The target is the bacterial ribonuclease VapC: MILLDTNVVSEWMKREPEPAVIAWLDGQLASRLFISAVTRAEIEVGIGILPEGRRKTALTAAAQVVLRDFEQRCLAFDCACATRYASILAESRRLGRPISVEDAQIAAIALHHQGQLATRNIADFDFLADLQLVNPWTRQP

The starting design is a 63-residue minibinder: GPEEERDDRLLEIAIKTMQAAYEELKALYIAADPESPEVELALLKLFSKTLENFWKTVDEIEQ

Here is the predicted structure of the unmutated complex.
């Protein structure tokens, strides 16, 4: 399974997405792609703060198609992720490598499910030795 | 104004058309062979193309 970070999912919704990212996504099996509840929330917040108008209306519709497609492949941050999350924050503090709450939750979900994390921001996660990372902007299917 | 009201109606139609077409085509692909890797790959291409076509329609409305 591949957990898509917020920046990867957002690329699908863009008016002019990066072609390499779309090609990478189109080369995947749909059943292997997942999002997190954290990513869903970040997308909805990002659209919700936009000024009212046709642009917000169009982006809302595009986001609804994307998020609806993942309704059955949206992974929660729940109690099962808690030990992984704690280990991530402890390692972050030990190494002096800061990580946001949201990124730590996403990484914990990916580690709990023994999955890869697809992200543009490899450097935010690469101190986590057990986490498999892929950057769709620089990798091909 | 009347032009803005027309553009709002055209956008509403574009949204409904995108959503209905995607869901109908997705259901047909899945019904043809629900566990096929070929169908799974085709679904992501359909998804990506649906969003691309949607934005082209939106751009034409806004001119």
């Amino acid at each position: 399974m591949i957990l898509l970070d917020t920046n990867v999912v957002s690329e699908w919704m863009k008016r002019e997405p990066e072609p390499a990212v779309i090609a990478w996504l189109d080369g995947q099996l749909a059943s292997r792609l997942f999002i997190s509840a954290v990513t869903r929330a970040e997308i909805e917040v990002g659209i919700g703060i936009l000024p009212e108008g046709r642009r917000k209306t169009a982006l809302t519709a595009a986001a609804q198609v994307v998020l609806r497609d993942f309704e059955q492949r949206c992974l929660a941050f729940d109690c099962a992720c808690a030990t992984r999350y704690a280990s991530i924050l402890a390692e972050s503090r030990r190494l002096g490598r800061p990580i946001s709450v949201e990124d730590a939750q996403i990484a914990a979900i990916a580690l709990h499910h023994q999955g890869q994390l697809a992200t543009r921001n490899i450097a935010d996660f690469d101190f986590l030795a057990d986490l498999q990372l892929v950057n769709p902007w620089t990798r091909q299917p | 104004g009347p032009e803005e009201e027309r553009d709002d109606r055209l956008l509403e139609i574009a949204i409904k058309t995108m959503q209905a077409a995607y869901e109908e085509l997705k259901a047909l692909y899945i019904a043809a062979d629900p566990e096929s890797p070929e169908v799974e790959l085709a679904l992501l291409k359909l998804f990506s193309k649906t969003l691309e076509n949607f934005w082209k329609t939106v751009d034409e409305i806004e001119q």

The site on VapC is mostly helical. It has a nonpolar patch that includes W12, M13, A58, A61, A62, V65 and V66, bordered by the charged residues R15, D26, R54, R68 and D69. The binder lays two helices across it. All structures here are computed, and each outcome is a prediction of how binding changes, with no measurement behind it. Every set of edits is made on the working design, the best so far, and compared with it.

What happens when S48R is made in the binder's second helix?

The modelled interaction stays about the same, and the edit is not kept. S48 hydrogen bonds to the target's W12 and D26, whereas arginine lies against target I22 and forms a salt bridge with D26. Elsewhere, binder Y22 and K26 lose their polar links to target D69, so gains and losses may cancel.

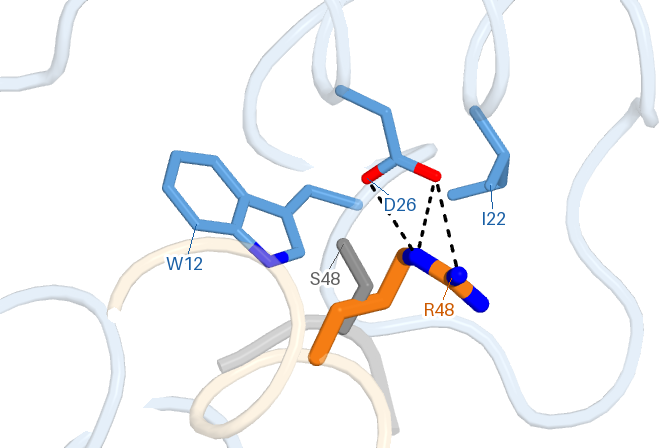
S48R with target W12, I22 and D26, showing the old side chain in gray, the new one in orange and the target's residues in blue. Here and below, any dashes link polar atoms that lie close in one sampled model; the text goes by what most predictions agree on, which may be fewer bonds.

How does a design with K45Y/F47W/W55D, all in the second helix, fare?

It is expected to be a far weaker binder. Originally K45 rests on target D26, F47 on target W12, V65, V66 and D69, and W55 on target K14, R15, A58 and L59, with a hydrogen bond to the M13 backbone. The variant cannot be placed reliably on VapC. Trading a broad ring for a small charged group plausibly costs much of that packing, but no single edit can be blamed.

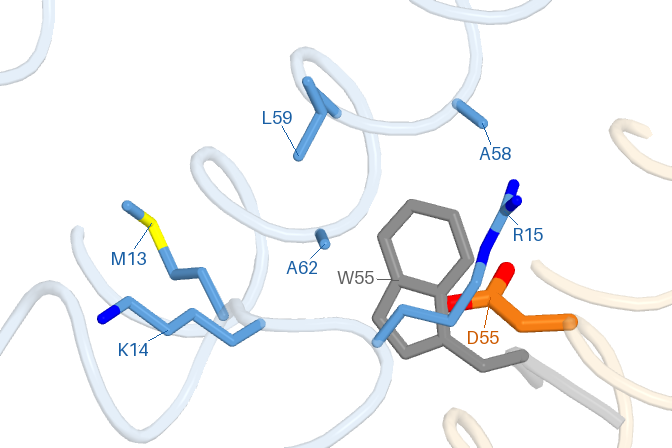
W55D laid onto the earlier pose, with target M13, K14, R15, A58, L59 and A62.

What does E4S, near the start of the first helix, do?

Predicted binding is essentially unchanged. E4 only grazes the target's R54, and serine makes a hydrogen bond to it. At the edge of an interface, where water competes for such bonds, this one may be worth little. E4 stays.

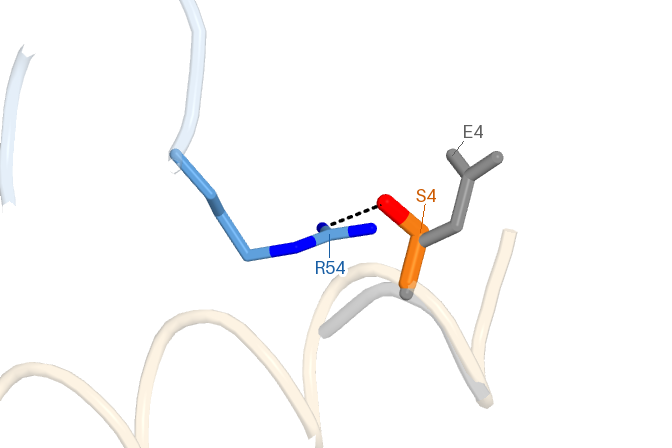
E4S beside target R54.

What follows from editing both helices with K26H/K45H/W55Q?

The modelled interaction gets much weaker, and no dependable binding arrangement emerges. The edits remove the lysine that pairs with target D69, the lysine lying on target D26, and the tryptophan. Both designs that replace W55 do badly, which suggests that its ring matters, although both also replace K45 and so neither isolates it.

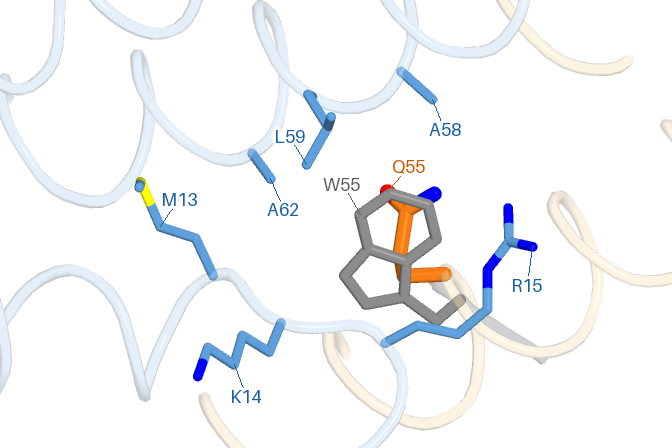
W55Q laid onto the earlier pose, with target M13, K14, R15, A58, L59 and A62.

How does E23D/V58R/E62G compare with the working design?

It is predicted to bind far more weakly, and its position on the target is uncertain. Binder E23 and E62 had salt bridges with target R68 and R15 respectively, while V58 just reached target R15 and A58. Shortening one acid, removing another and adding a positive charge near R15 could each spoil the charge match. Their separate effects are unknown.

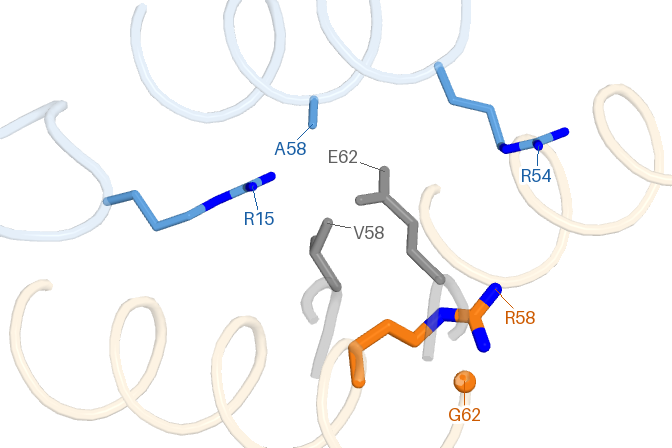
V58R and E62G laid onto the earlier pose, with target R15, R54 and A58.

What is the effect of I15Y, midway along the first helix?

A much weaker binder is expected. Isoleucine sits on the target's A61, and tyrosine extends to Q64 and V65 as well. However, binder M18 loses its hold on target A61 and V65, and the salt bridge to target R54 passes from binder D8 to D7. The larger ring may displace its neighbour, at a cost that extra packing by binder L51 does not repay.

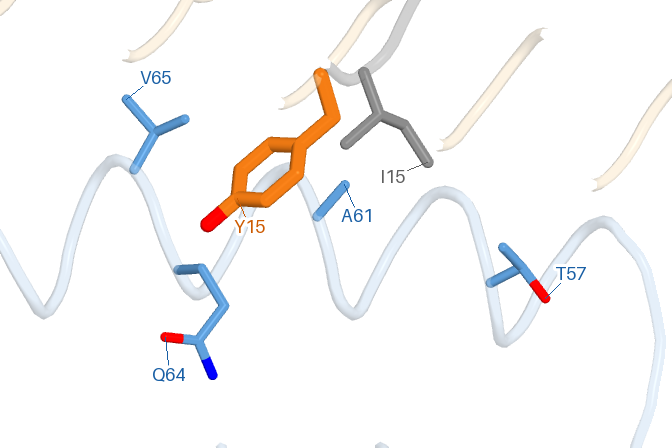
I15Y among target T57, A61, Q64 and V65.

And what of M18P, one turn further on?

Predicted binding falls sharply. Methionine covers the target's A61 and V65, but proline makes no lasting contact. Binder L11 also slips off target R54, and binder Y22 off target V65. Proline lacks the backbone hydrogen that a helix needs, so it probably distorts the helix as well as removing a packing side chain.

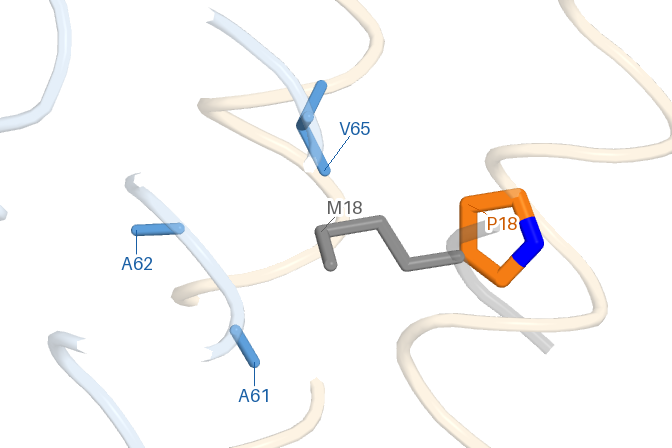
M18P facing target A61, A62 and V65.

What comes of L51I in the second helix?

The modelled interaction gets stronger, and L51I enters the working design. Leucine touches the target's W12 and A62, while isoleucine touches M13 and A62. On the first helix, I15 gains target T57 and Q19 hydrogen bonds to target Q64 and the A61 backbone, though D7 and M18 lose packing. Moving the side chain's branch closer to the backbone may let the helices settle better on the nonpolar patch.

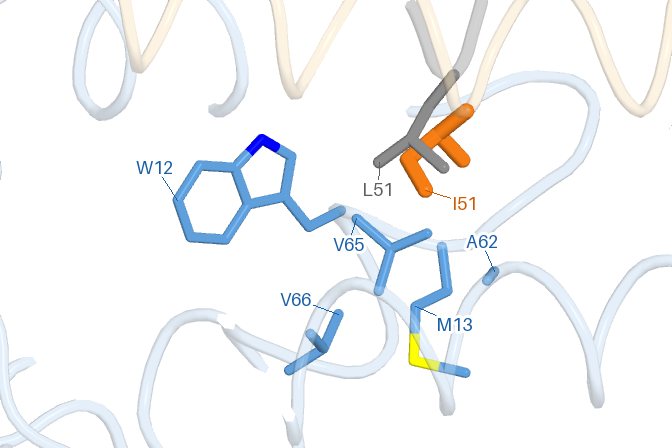
L51I among target W12, M13, A62, V65 and V66.

With I51 in place, what does L11K do in the first helix?

This design is expected to be a far weaker binder. Leucine lies against the target's R54 and T57, and lysine instead brings a positive charge close to R54. Binder D8 also loses its salt bridge to that arginine. Lost packing together with repulsion is the likely explanation.

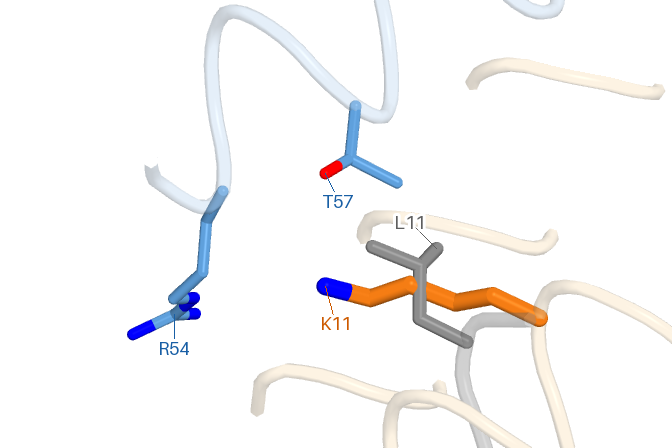
L11K beside target R54 and T57.

How does reversing a charge with E4R turn out?

It makes little difference to predicted binding and is set aside. Glutamate was scarcely in contact with target R54, and arginine puts a like charge near it. As with serine here, the tolerance suggests a peripheral position, where a side chain may be free to turn toward water.

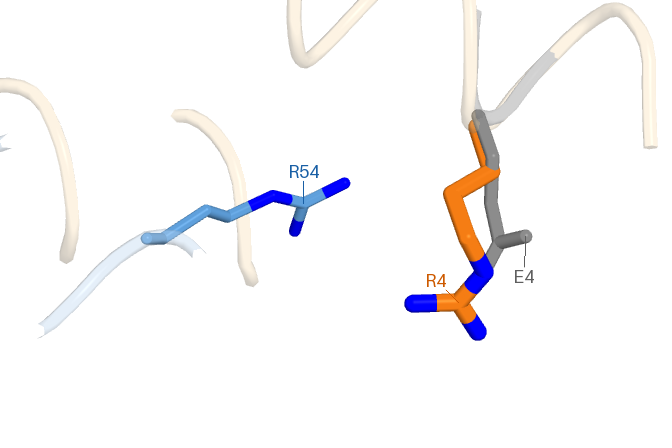
E4R beside target R54.

What happens when D7A/Y22N/L44I are made together?

The modelled interaction holds roughly level, and none of them is carried forward. Binder A7 rests on target R54, which aspartate hardly reached. N22 keeps tyrosine's contact with target V65 and its hydrogen bond to D69. I44 keeps target W12 and A30 but exchanges Q28 and L33 for D26. The main roles seem preserved, though opposing effects could be hidden.

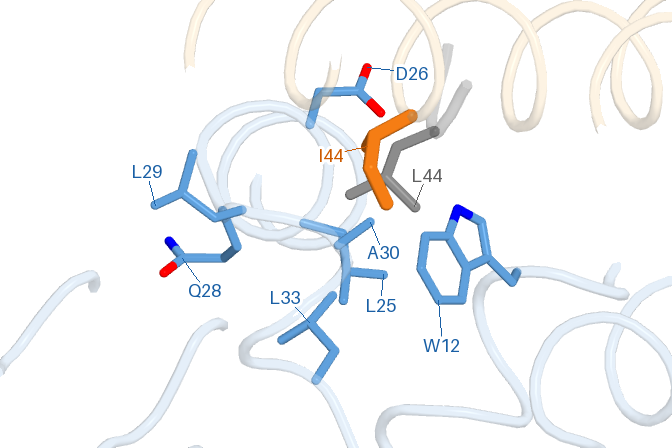
L44I with target W12, L25, D26, Q28, L29, A30 and L33.

What does E40W do at the start of the second helix?

The modelled interaction gets weaker. Glutamate touches target L29 and hydrogen bonds to the backbone of A30 and S31 and to the S31 side chain. Tryptophan leans on A30 and S31 without any of those bonds, suggesting that this spot values a polar partner over bulk.

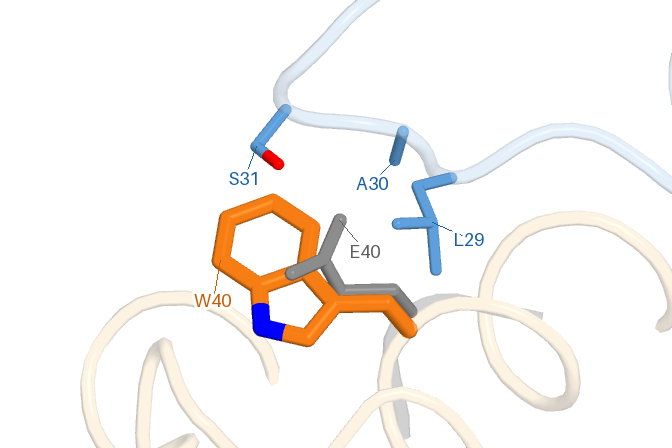
E40W beside target L29, A30 and S31.

How does tryptophan fare in the first helix, as E23W?

The result is expected to be a weaker binder. The ring spreads over the target's V65, R68 and D69 and removes a negative charge near D69, but it gives up glutamate's salt bridge with R68. That pairing appears to be worth more than the added surface.

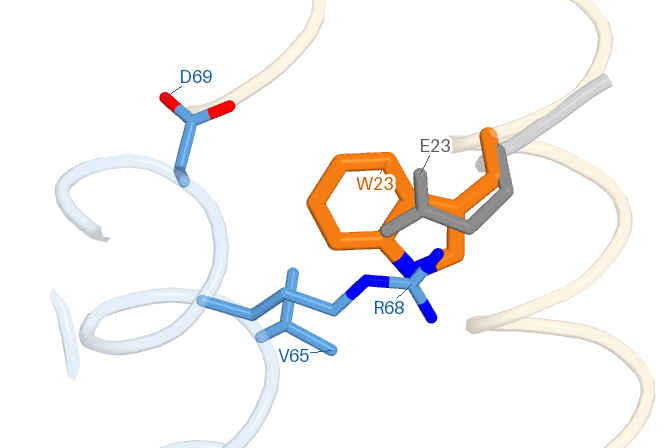
E23W with target V65, R68 and D69.

What changes with L43Y in the second helix?

A stronger binder is predicted, so L43Y joins L51I in the working design. Leucine had no consistent contact with VapC. Tyrosine reaches the target's A30 and D69 and hydrogen bonds to D69, so its length and hydroxyl probably put an idle position to use. Binder M18 also returns to the nonpolar patch, while I15 and Q19 give up the contacts they gained with L51I.

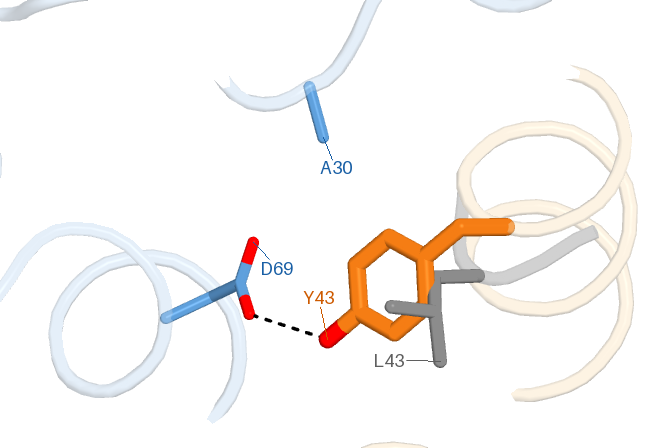
L43Y with target A30 and D69.

What is the result of K26N, late in the first helix?

Predicted binding hardly moves, and K26 is retained. Lysine forms a salt bridge with target D69 but also lies near the positive target R73. Asparagine only brushes D69, so an attraction and a repulsion may disappear together.

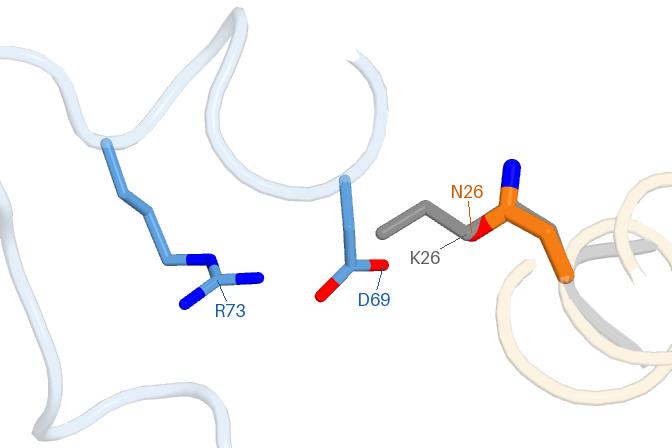
K26N with target D69 and R73.

What does removing a hydroxyl with Y22F do?

The design is expected to bind about as well as before, and Y22 stays. Phenylalanine preserves the ring's packing against target V65, R68 and D69 but loses the hydrogen bonds to D69. Those bonds seem dispensable here, perhaps because binder Y43 also bonds to that aspartate.

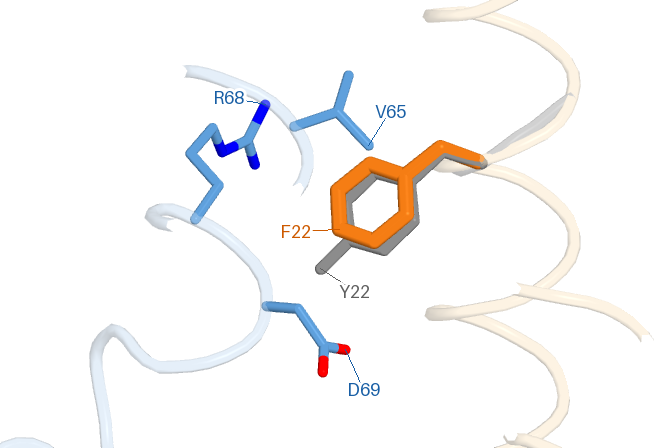
Y22F against target V65, R68 and D69.

How does the design with D7K/E40Q/D59E compare?

The modelled interaction gets stronger, and all three edits are carried forward. Q40 retains glutamate's hydrogen bonds to target A30 and S31, so they need no charge. K7 still lies on target R54, now with a like charge, and E59 loses the salt bridge that aspartate made with target R15. Binder E62 gains one with target R54. These mixed changes do not clearly explain the gain, and no one edit can take the credit.

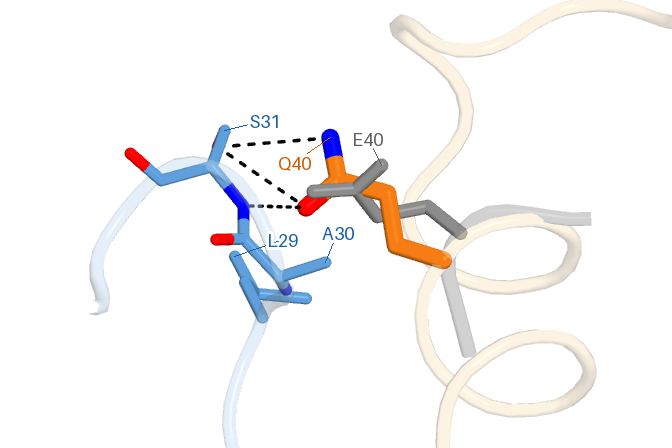
E40Q beside target L29, A30 and S31.

What happens with L11F/Y43E/F54R?

Predicted binding becomes far weaker, with no trustworthy placement of the binder. Beforehand, L11 lay on target R54 and T57, Y43 bonded to target D69, and binder F54 covered target A58 and A62. An acid beside D69 and a charge over the two alanines both look unfavorable, and the ring at position 11 may fit poorly, but the effects cannot be separated.

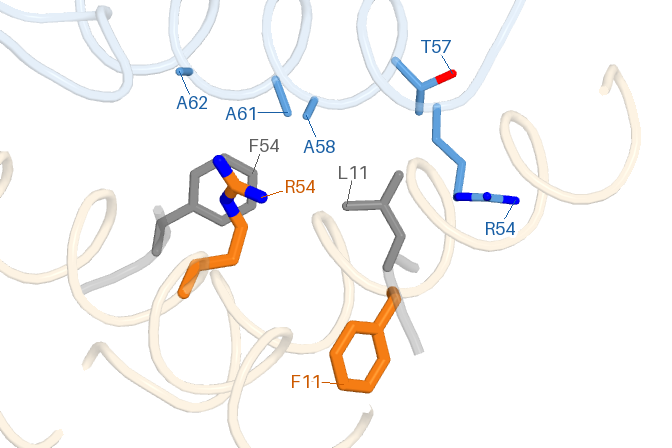
Binder edits F54R and L11F laid onto the earlier pose, with target R54, T57, A58, A61 and A62.

The best design overall carries D7K/E40Q/L43Y/L51I/D59E and is expected to be a far stronger binder than the start: GPEEERKDRLLEIAIKTMQAAYEELKALYIAADPESPEVQLAYLKLFSKTIENFWKTVEEIEQ

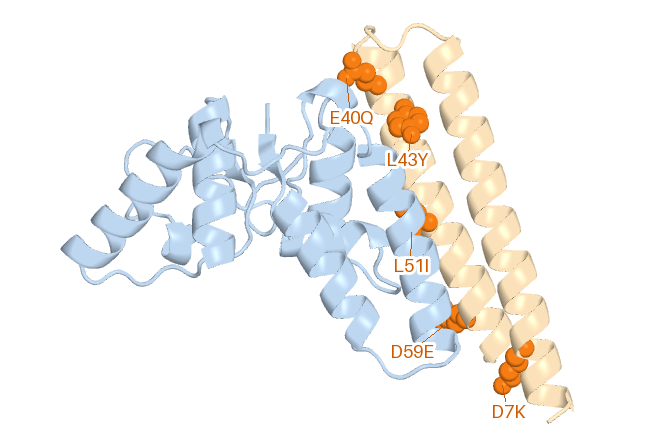
The final complex, with the target in pale blue, the binder in pale orange and the side chains that differ from the start as orange spheres.

The predictions favor a binder that covers VapC's nonpolar patch and its margins with hydrophobic side chains: L11, I15 and M18 on the first helix, and L44, F47, F54 and W55 on the second. Single edits support the first three, while the case for the others rests on contacts and combined edits. Isoleucine is preferred to leucine at binder position 51, although it has no steady target contact in the final model.

Around that core, the predictions favor well-matched polar partners: tyrosine at binder position 43 for target D69, glutamate at 23 for target R68, and glutamine or glutamate at 40 for target A30 and S31. Binder acids, including D8, pair with target R54. Binder positions 4, 22, 26 and 48 tolerate the single edits tried there. The changes to avoid are proline at 18, lysine at 11, and large rings at 15, 23 or 40, and probably also charged or polar replacements for the binder's F54 and W55.